Mutational analysis of a nanobody designed against a Rheinheimera DUF3806 protein

The target was a DUF3806 domain-containing protein from Rheinheimera.

Target sequence: MSTQPELDTLMQQCAADAVQFAAEEYQINLDFSLESLLLVDSLLSRLHEVNRLQRFSDEHMFTLCNIFAAYVGQIFINVVGGEWIHQKADETAPYVSLNYNNREFPLASLCYHKISKDHNLSVRDYISKAMSNVMQ

Starting nanobody (VHH), numbered sequentially rather than by an antibody scheme: EVQLVESGGGVVQPGGSLRLSCAASGFTYGSGFMYWYRQAAGIERELIATINHFGGAKYVDSVKGRFTISRDNSENTMYLQMNSLRAEDTGLYYCARPKGLSLTGLYWGQGTLVTVSS

Here is the predicted structure of the unmutated complex.
């Protein structure tokens, strides 16, 4: 990624892919509302069950985590602000993070933990708390 | 319609370089992993390089340090820079991309021929 508009476009594409995945695979309409985070929680819990029965490949897990992180992060940006940062310090493992007021929000990691480890973990609750903490 | 079109193959002497391109169109998903495969005569296709959404790349040992995979910011085009080419690099080179977001098989291009000979 060479510019912020290019990075923003990439992350919008990733978020749109989450919307399309939800619609095509689960008939769930994700509309970038705060309320849709309940649907994201439900969807990621269903992905936990699929993964438990037959483990996703590392590439499939990476894709799912990053498209839903992009979707959730875009909701956060729409409500409170923030920006995407392309973290390239390790050229072998670049990643993109959501940053607000010098705080990094590890949304892809959050999605990973919900899908792979603890289906009861709530993305909606995390985002609600994060918004409350930064809007004070 | 989904299409992947490779270009840039040709004949080159050992030690030479080539740059392959893969133009992609018609995909329903705008993000994802992209791959380069190669196939020598009489051998199964082998995965040689991968690139993820954010430019993270992986290579098989036989090409590591000599080949570089990259993608443009539009994600419509992927490249393979091939340096220090050897006779064993001769073959058909294919780009590939997942059909769905990690849930289906691969779309394939038709391939571009690379010949390394003196």

All structures and binding effects described here were computed, not measured.

The first variant carried N52→D in CDR2 of the nanobody, where the asparagine rested against target F62. Predicted binding was greatly reduced relative to the starting design, which served as the reference. No reliable complex was obtained. A negative charge may have been costly to bury beside an aromatic ring.

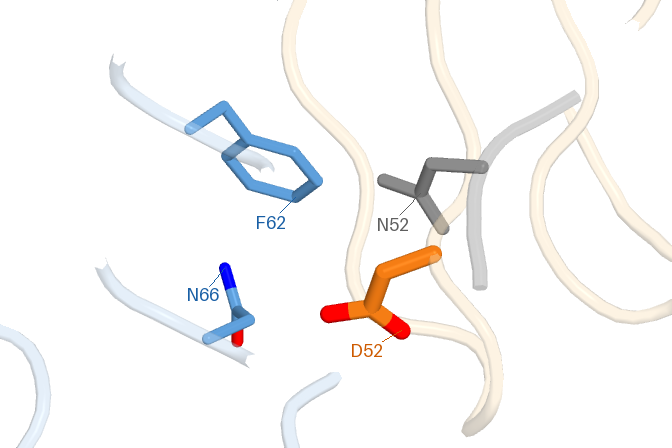
N52→D near target F62 and N66, with the old side chain gray, the new one orange and target residues blue. Each close-up shows one of several predicted models, with close polar atoms joined by dashes; the text goes by what most predictions agree on, which may be fewer bonds.

F54→Y altered a CDR2 ring that sat among target L10, M11, F62, N66, Y95 and V96, while its backbone hydrogen-bonded to target H86. The mutation sharply reduced predicted binding and left the binding mode uncertain. This largely hydrophobic pocket probably had no room or polar partner for the added hydroxyl.

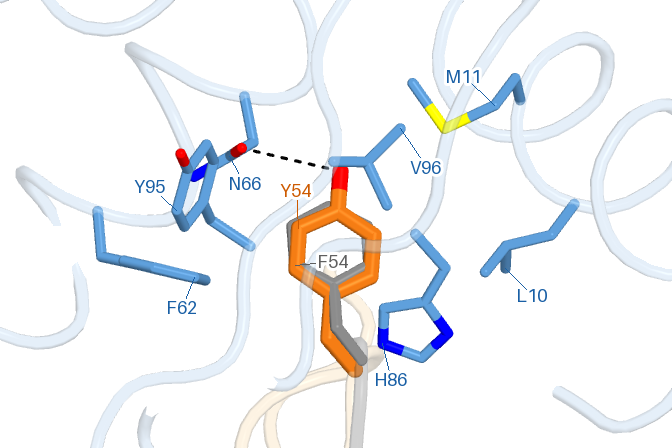
F54→Y with target L10, M11, F62, N66, H86, Y95 and V96.

In CDR1, F33→L replaced a phenylalanine lying against target E59 and F62. Predicted binding was much reduced, and the nanobody could not be placed with confidence. Leucine is also hydrophobic, so the size or flat face of the ring may have mattered.

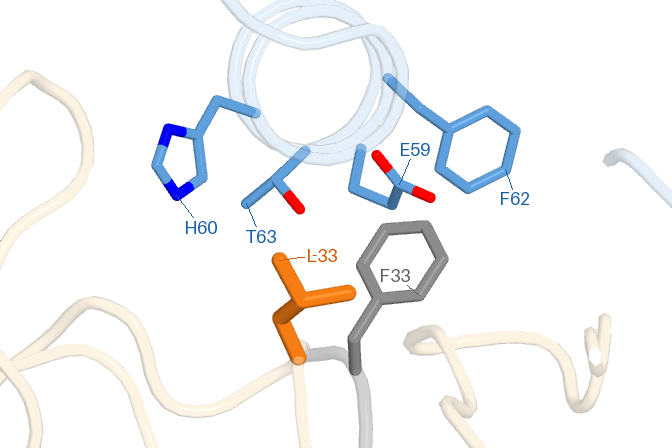
F33→L with target E59, H60, F62 and T63.

F54→H put an imidazole in place of the ring enclosed by target L10, F62, V96 and their neighbors. A large reduction in predicted binding followed, with no dependable pose. The smaller, more polar histidine was presumably a poor match for these nonpolar surfaces.

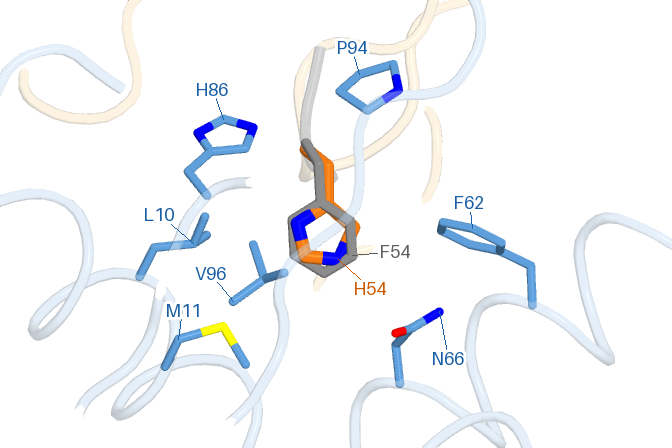
F54→H overlaid on the reference pose, with target residues including L10, F62 and V96.

S102→N changed a CDR3 serine that only grazed target H60. Predicted binding was reduced, and the complex was poorly defined. The serine's marginal contact did not explain the loss.

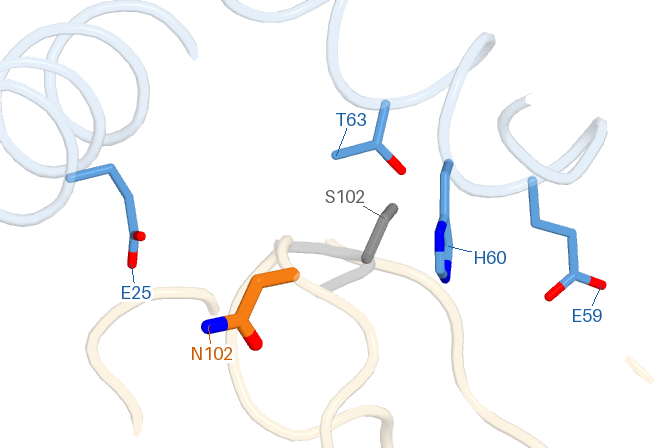
S102→N overlaid on the reference pose, with target E25, E59, H60 and T63.

The CDR1 tyrosine replaced in Y29→L lay against target Q20 and hydrogen-bonded to target E24. This variant showed strongly reduced predicted binding and no well-defined orientation. Leucine's side chain cannot form hydrogen bonds and probably suited this polar patch less well.

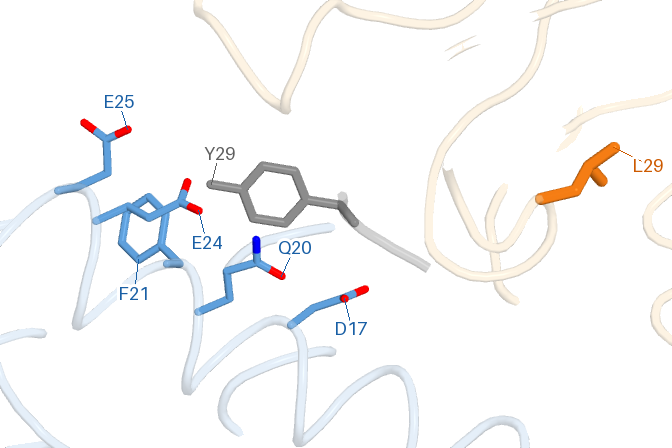
Y29→L overlaid on the reference pose, with target residues including Q20, F21 and E24.

L101→T and S102→Y were combined in CDR3, where L101 contacted target D17 and F21 and S102 brushed target H60. Together they greatly reduced predicted binding. New contacts could not be assigned. Either less hydrophobic cover for target F21 or crowding by the tyrosine could have been responsible.

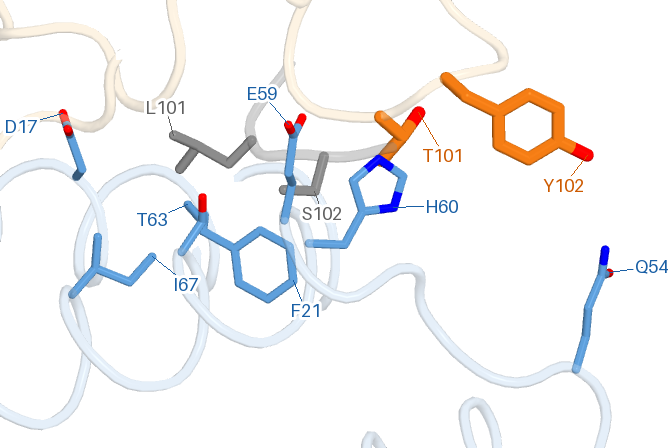
L101→T and S102→Y overlaid on the reference pose, with target residues including D17, F21 and H60.

L101→H changed only the leucine touching target D17 and F21. Predicted binding was markedly reduced, and no convincing complex emerged. Together with the preceding variant, this suggested a preference for a nonpolar side chain beside target F21.

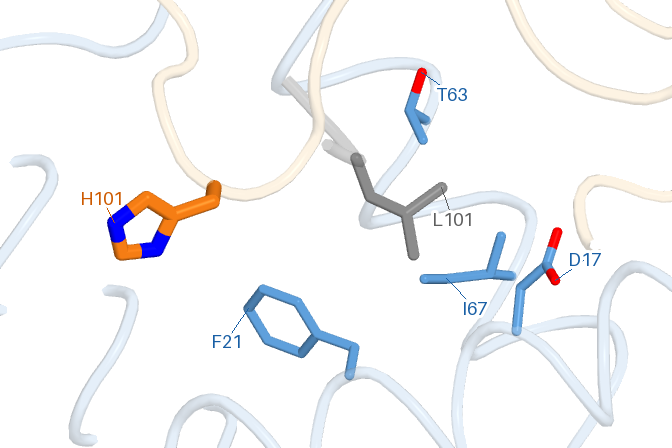
L101→H overlaid on the reference pose, with target D17, F21, T63 and I67.

F54→W enlarged the ring in the pocket around target L10 and F62, and the accompanying L103→H replaced a CDR3 leucine in faint contact with target H60. The pair severely reduced predicted binding and gave no trustworthy pose. Tryptophan may have overfilled the pocket, although its effect was not isolated.

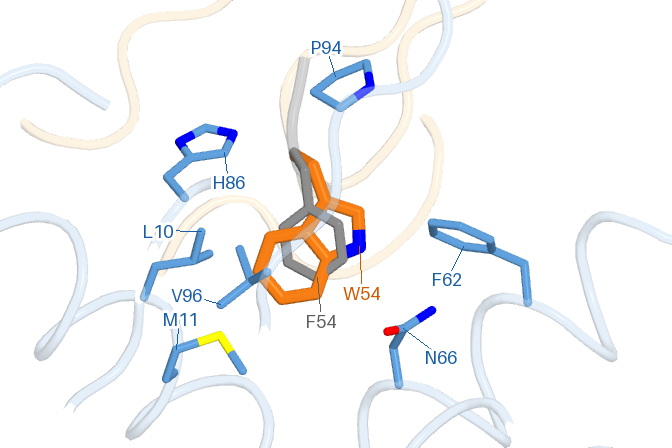
F54→W overlaid on the reference pose, with target residues including L10, F62 and V96.

G30→Y added a side chain at a CDR1 position whose backbone hydrogen-bonded to target D17. Predicted binding improved, and this variant became the reference. Y30 kept the hydrogen bond and lay against target Q13 and D17, probably helping by covering more of that helix. Elsewhere, nanobody H53 lost contact with target F62 and T63, as did framework N73 with target M1.

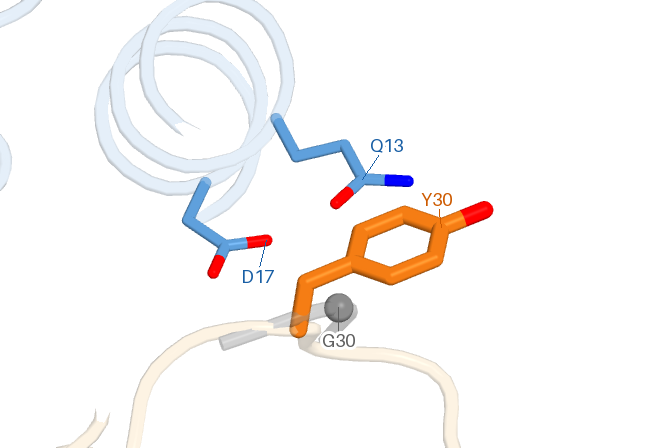
G30→Y with target Q13 and D17.

On this background, F33→R and F54→N replaced the ring beside target E59 and F62 and the ring in the hydrophobic pocket. The result was greatly reduced predicted binding, with the interface unresolved. Any attraction between arginine and target E59 was apparently too little to offset removing both aromatic groups.

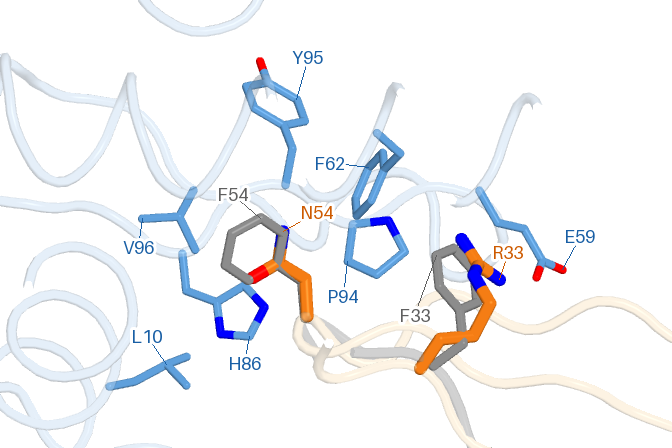
F33→R and F54→N overlaid on the reference pose, with target residues including L10, E59 and F62.

F33→M was paired with Y35→G in CDR1. F33 contacted target E59 and F62, while Y35 both touched and hydrogen-bonded to target E59. Predicted binding was sharply reduced. M33 retained contact only with target E59, and G35 made no persistent contact. The lost aromatic packing and the lost hydrogen bond may each have contributed.

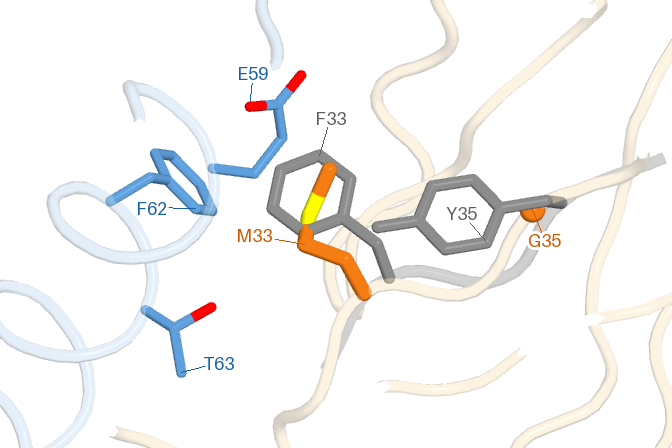
F33→M and Y35→G with target E59, F62 and T63.

Another variant combined Y29→S with F33→Y. In the reference, Y29 lay across target D17, Q20 and F21 and hydrogen-bonded to target E24, while F33 met target E59 and F62. These mutations reduced predicted binding. Y33 preserved the phenylalanine's contacts, whereas S29 scarcely reached target D17. Shortening residue 29 was thus the likelier cause, though neither mutation was tested alone.

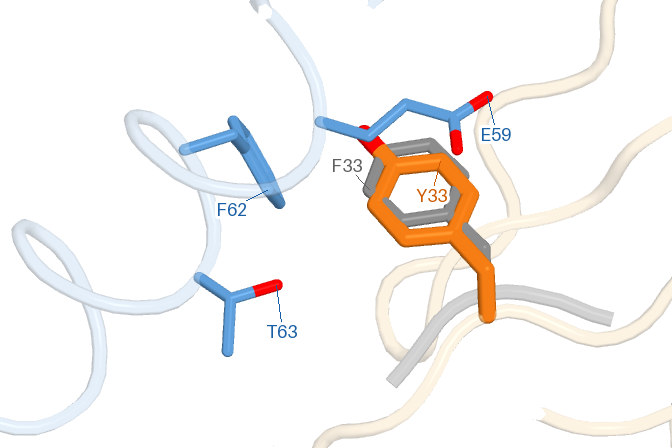
F33→Y with target E59, F62 and T63.

L103→G removed a CDR3 side chain that had no lasting target contact in the reference. The mutation improved predicted binding and joined Y30 in the new reference. G103 lightly touched target H60, and nanobody H53 gained contact with target L10. These small changes offered no clear explanation, although glycine may have let the loop settle more comfortably.

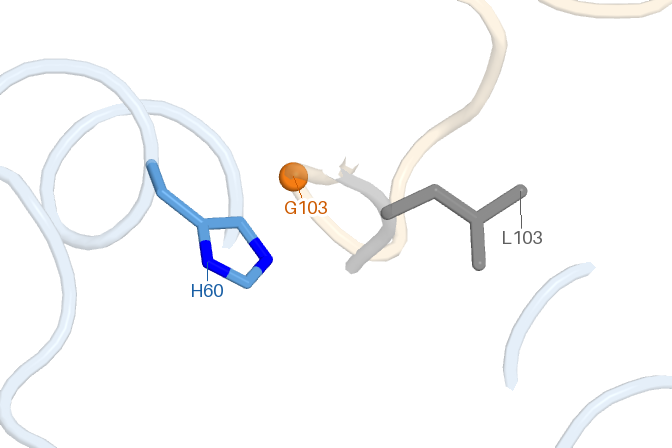
L103→G with target H60, the earlier nanobody overlaid on the new pose.

Y30→T replaced the tyrosine that rested on target Q13 and D17 and bound the latter through its backbone. Predicted binding was greatly reduced. T30 kept the backbone bond and added a side-chain hydrogen bond to target D17, but the packing was lost. A short, β-branched residue may have fitted this site poorly despite the extra bond.

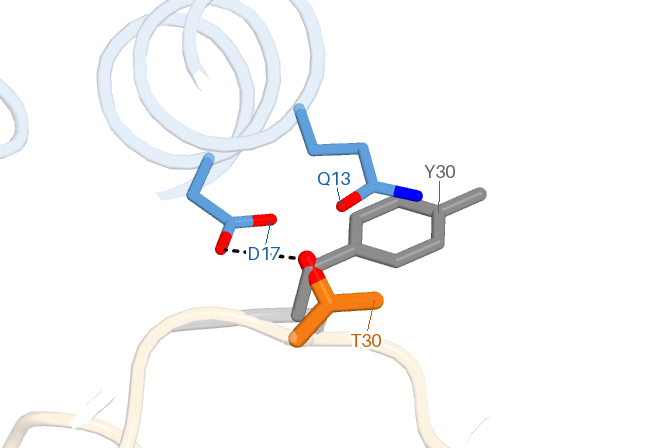
Y30→T with target Q13 and D17.

Y29→R and Y35→A replaced tyrosines that, in the model of this reference, only skimmed target D17 and E59, respectively. The combination reduced predicted binding. R29 contacted target D17 and Q20 and formed a salt bridge with target E24, while A35 had no stable partner. Contact with target F62 shifted from nanobody F33 to H53, and packing against target D17 from Y30 to S31. F33 also gained target H60, and H53 lost target L10. The salt bridge apparently did not compensate for this rearrangement or the missing rings.

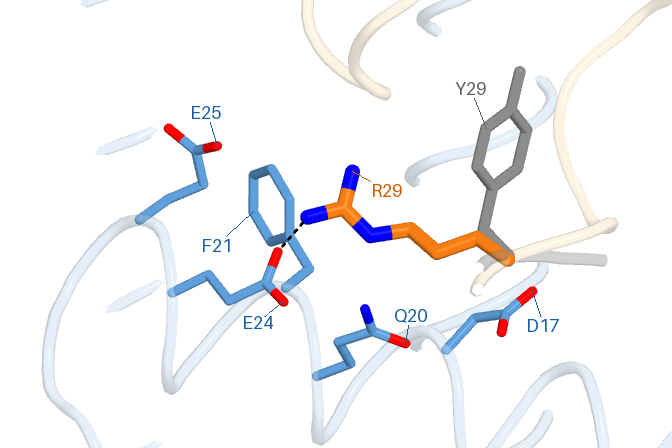
Y29→R with target D17, Q20, F21, E24 and E25.

F54→M was introduced with G103→Y. F54 occupied its pocket, which here included target C14, and G103 was in glancing contact with target H60. Predicted binding was strongly reduced, and no secure pose was found. Flexible methionine may have filled the pocket less well, or renewed bulk at position 103 may have disturbed CDR3.

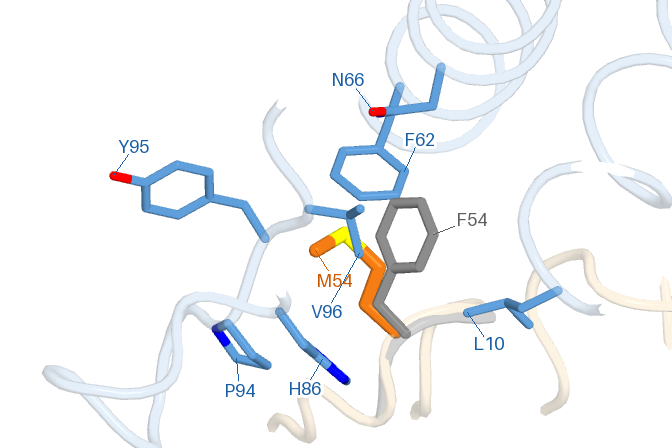
F54→M overlaid on the reference pose, with target residues including L10, F62 and V96.

Y30→R and H53→M replaced the CDR1 tyrosine on target Q13 and D17 and the CDR2 histidine on target L10. Predicted binding was improved, and both mutations were retained. R30 kept only the backbone hydrogen bond to target D17, while M53 settled against target F62, T63 and N66. Nanobody F54 regained target Y95, and S102 gained target F56. Methionine may have followed the helix surface better than histidine, and arginine may have complemented the charge of target D17, but their contributions could not be separated.

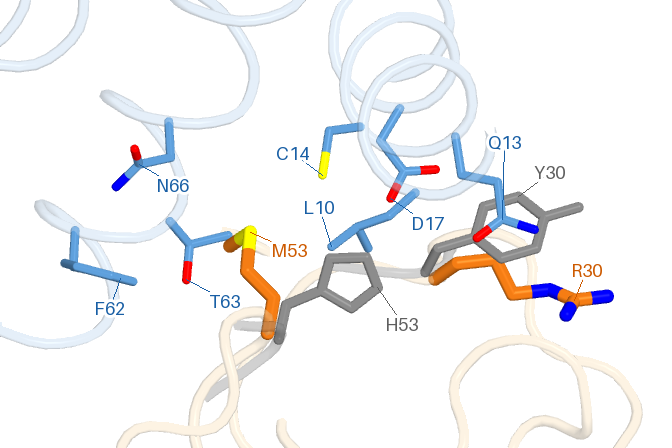
Y30→R and H53→M with target residues including Q13, D17, F62, T63 and N66.

This variant was the best overall. It differed from the starting design by G30→R, H53→M and L103→G, and had greatly improved predicted binding and a confidently modelled interface.

Final sequence: EVQLVESGGGVVQPGGSLRLSCAASGFTYRSGFMYWYRQAAGIERELIATINMFGGAKYVDSVKGRFTISRDNSENTMYLQMNSLRAEDTGLYYCARPKGLSGTGLYWGQGTLVTVSS

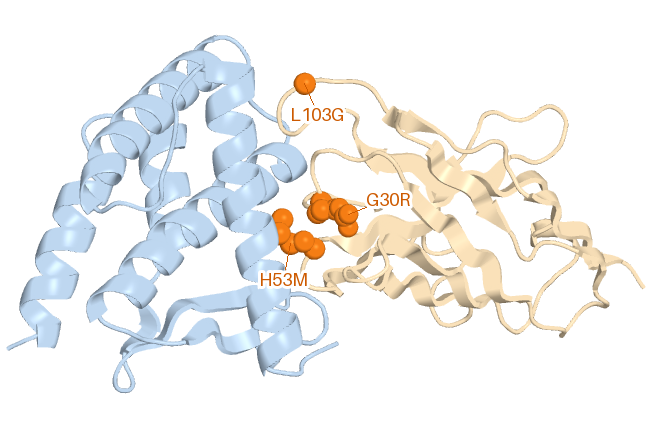
The final complex, with the target pale blue, the nanobody pale orange and side chains that differ from the start as orange spheres.

Overall, the predictions favored a binder with phenylalanine at position 54, seated among target L10, M11, F62, N66, Y95 and V96, with its backbone bonded to target H86. Around target F62, they favored an aromatic ring at 33, neutral asparagine at 52 and methionine at 53, the last tested only alongside R30. Acidic target residues were met by hydrogen bonds: E24 by nanobody Y29, E59 by Y35, and D17 by S31 and the backbone of residue 30, where tyrosine or arginine was accommodated. In CDR3, the preferred arrangement placed hydrophobic L101 against target F21, small S102 against target F21 and F56, and the backbone of G103 in a hydrogen bond with target H60.

The predictions disfavored a more polar ring at 54, a negative charge at 52, leucine at 29 or 33, threonine at 30, histidine at 101 and asparagine at 102. Every variant that replaced F54, Y29 or Y35 had reduced predicted binding, although Y35 was changed only in combination. An added hydrogen bond or salt bridge did not improve predicted binding in the variants that gave up aromatic side chains to form it.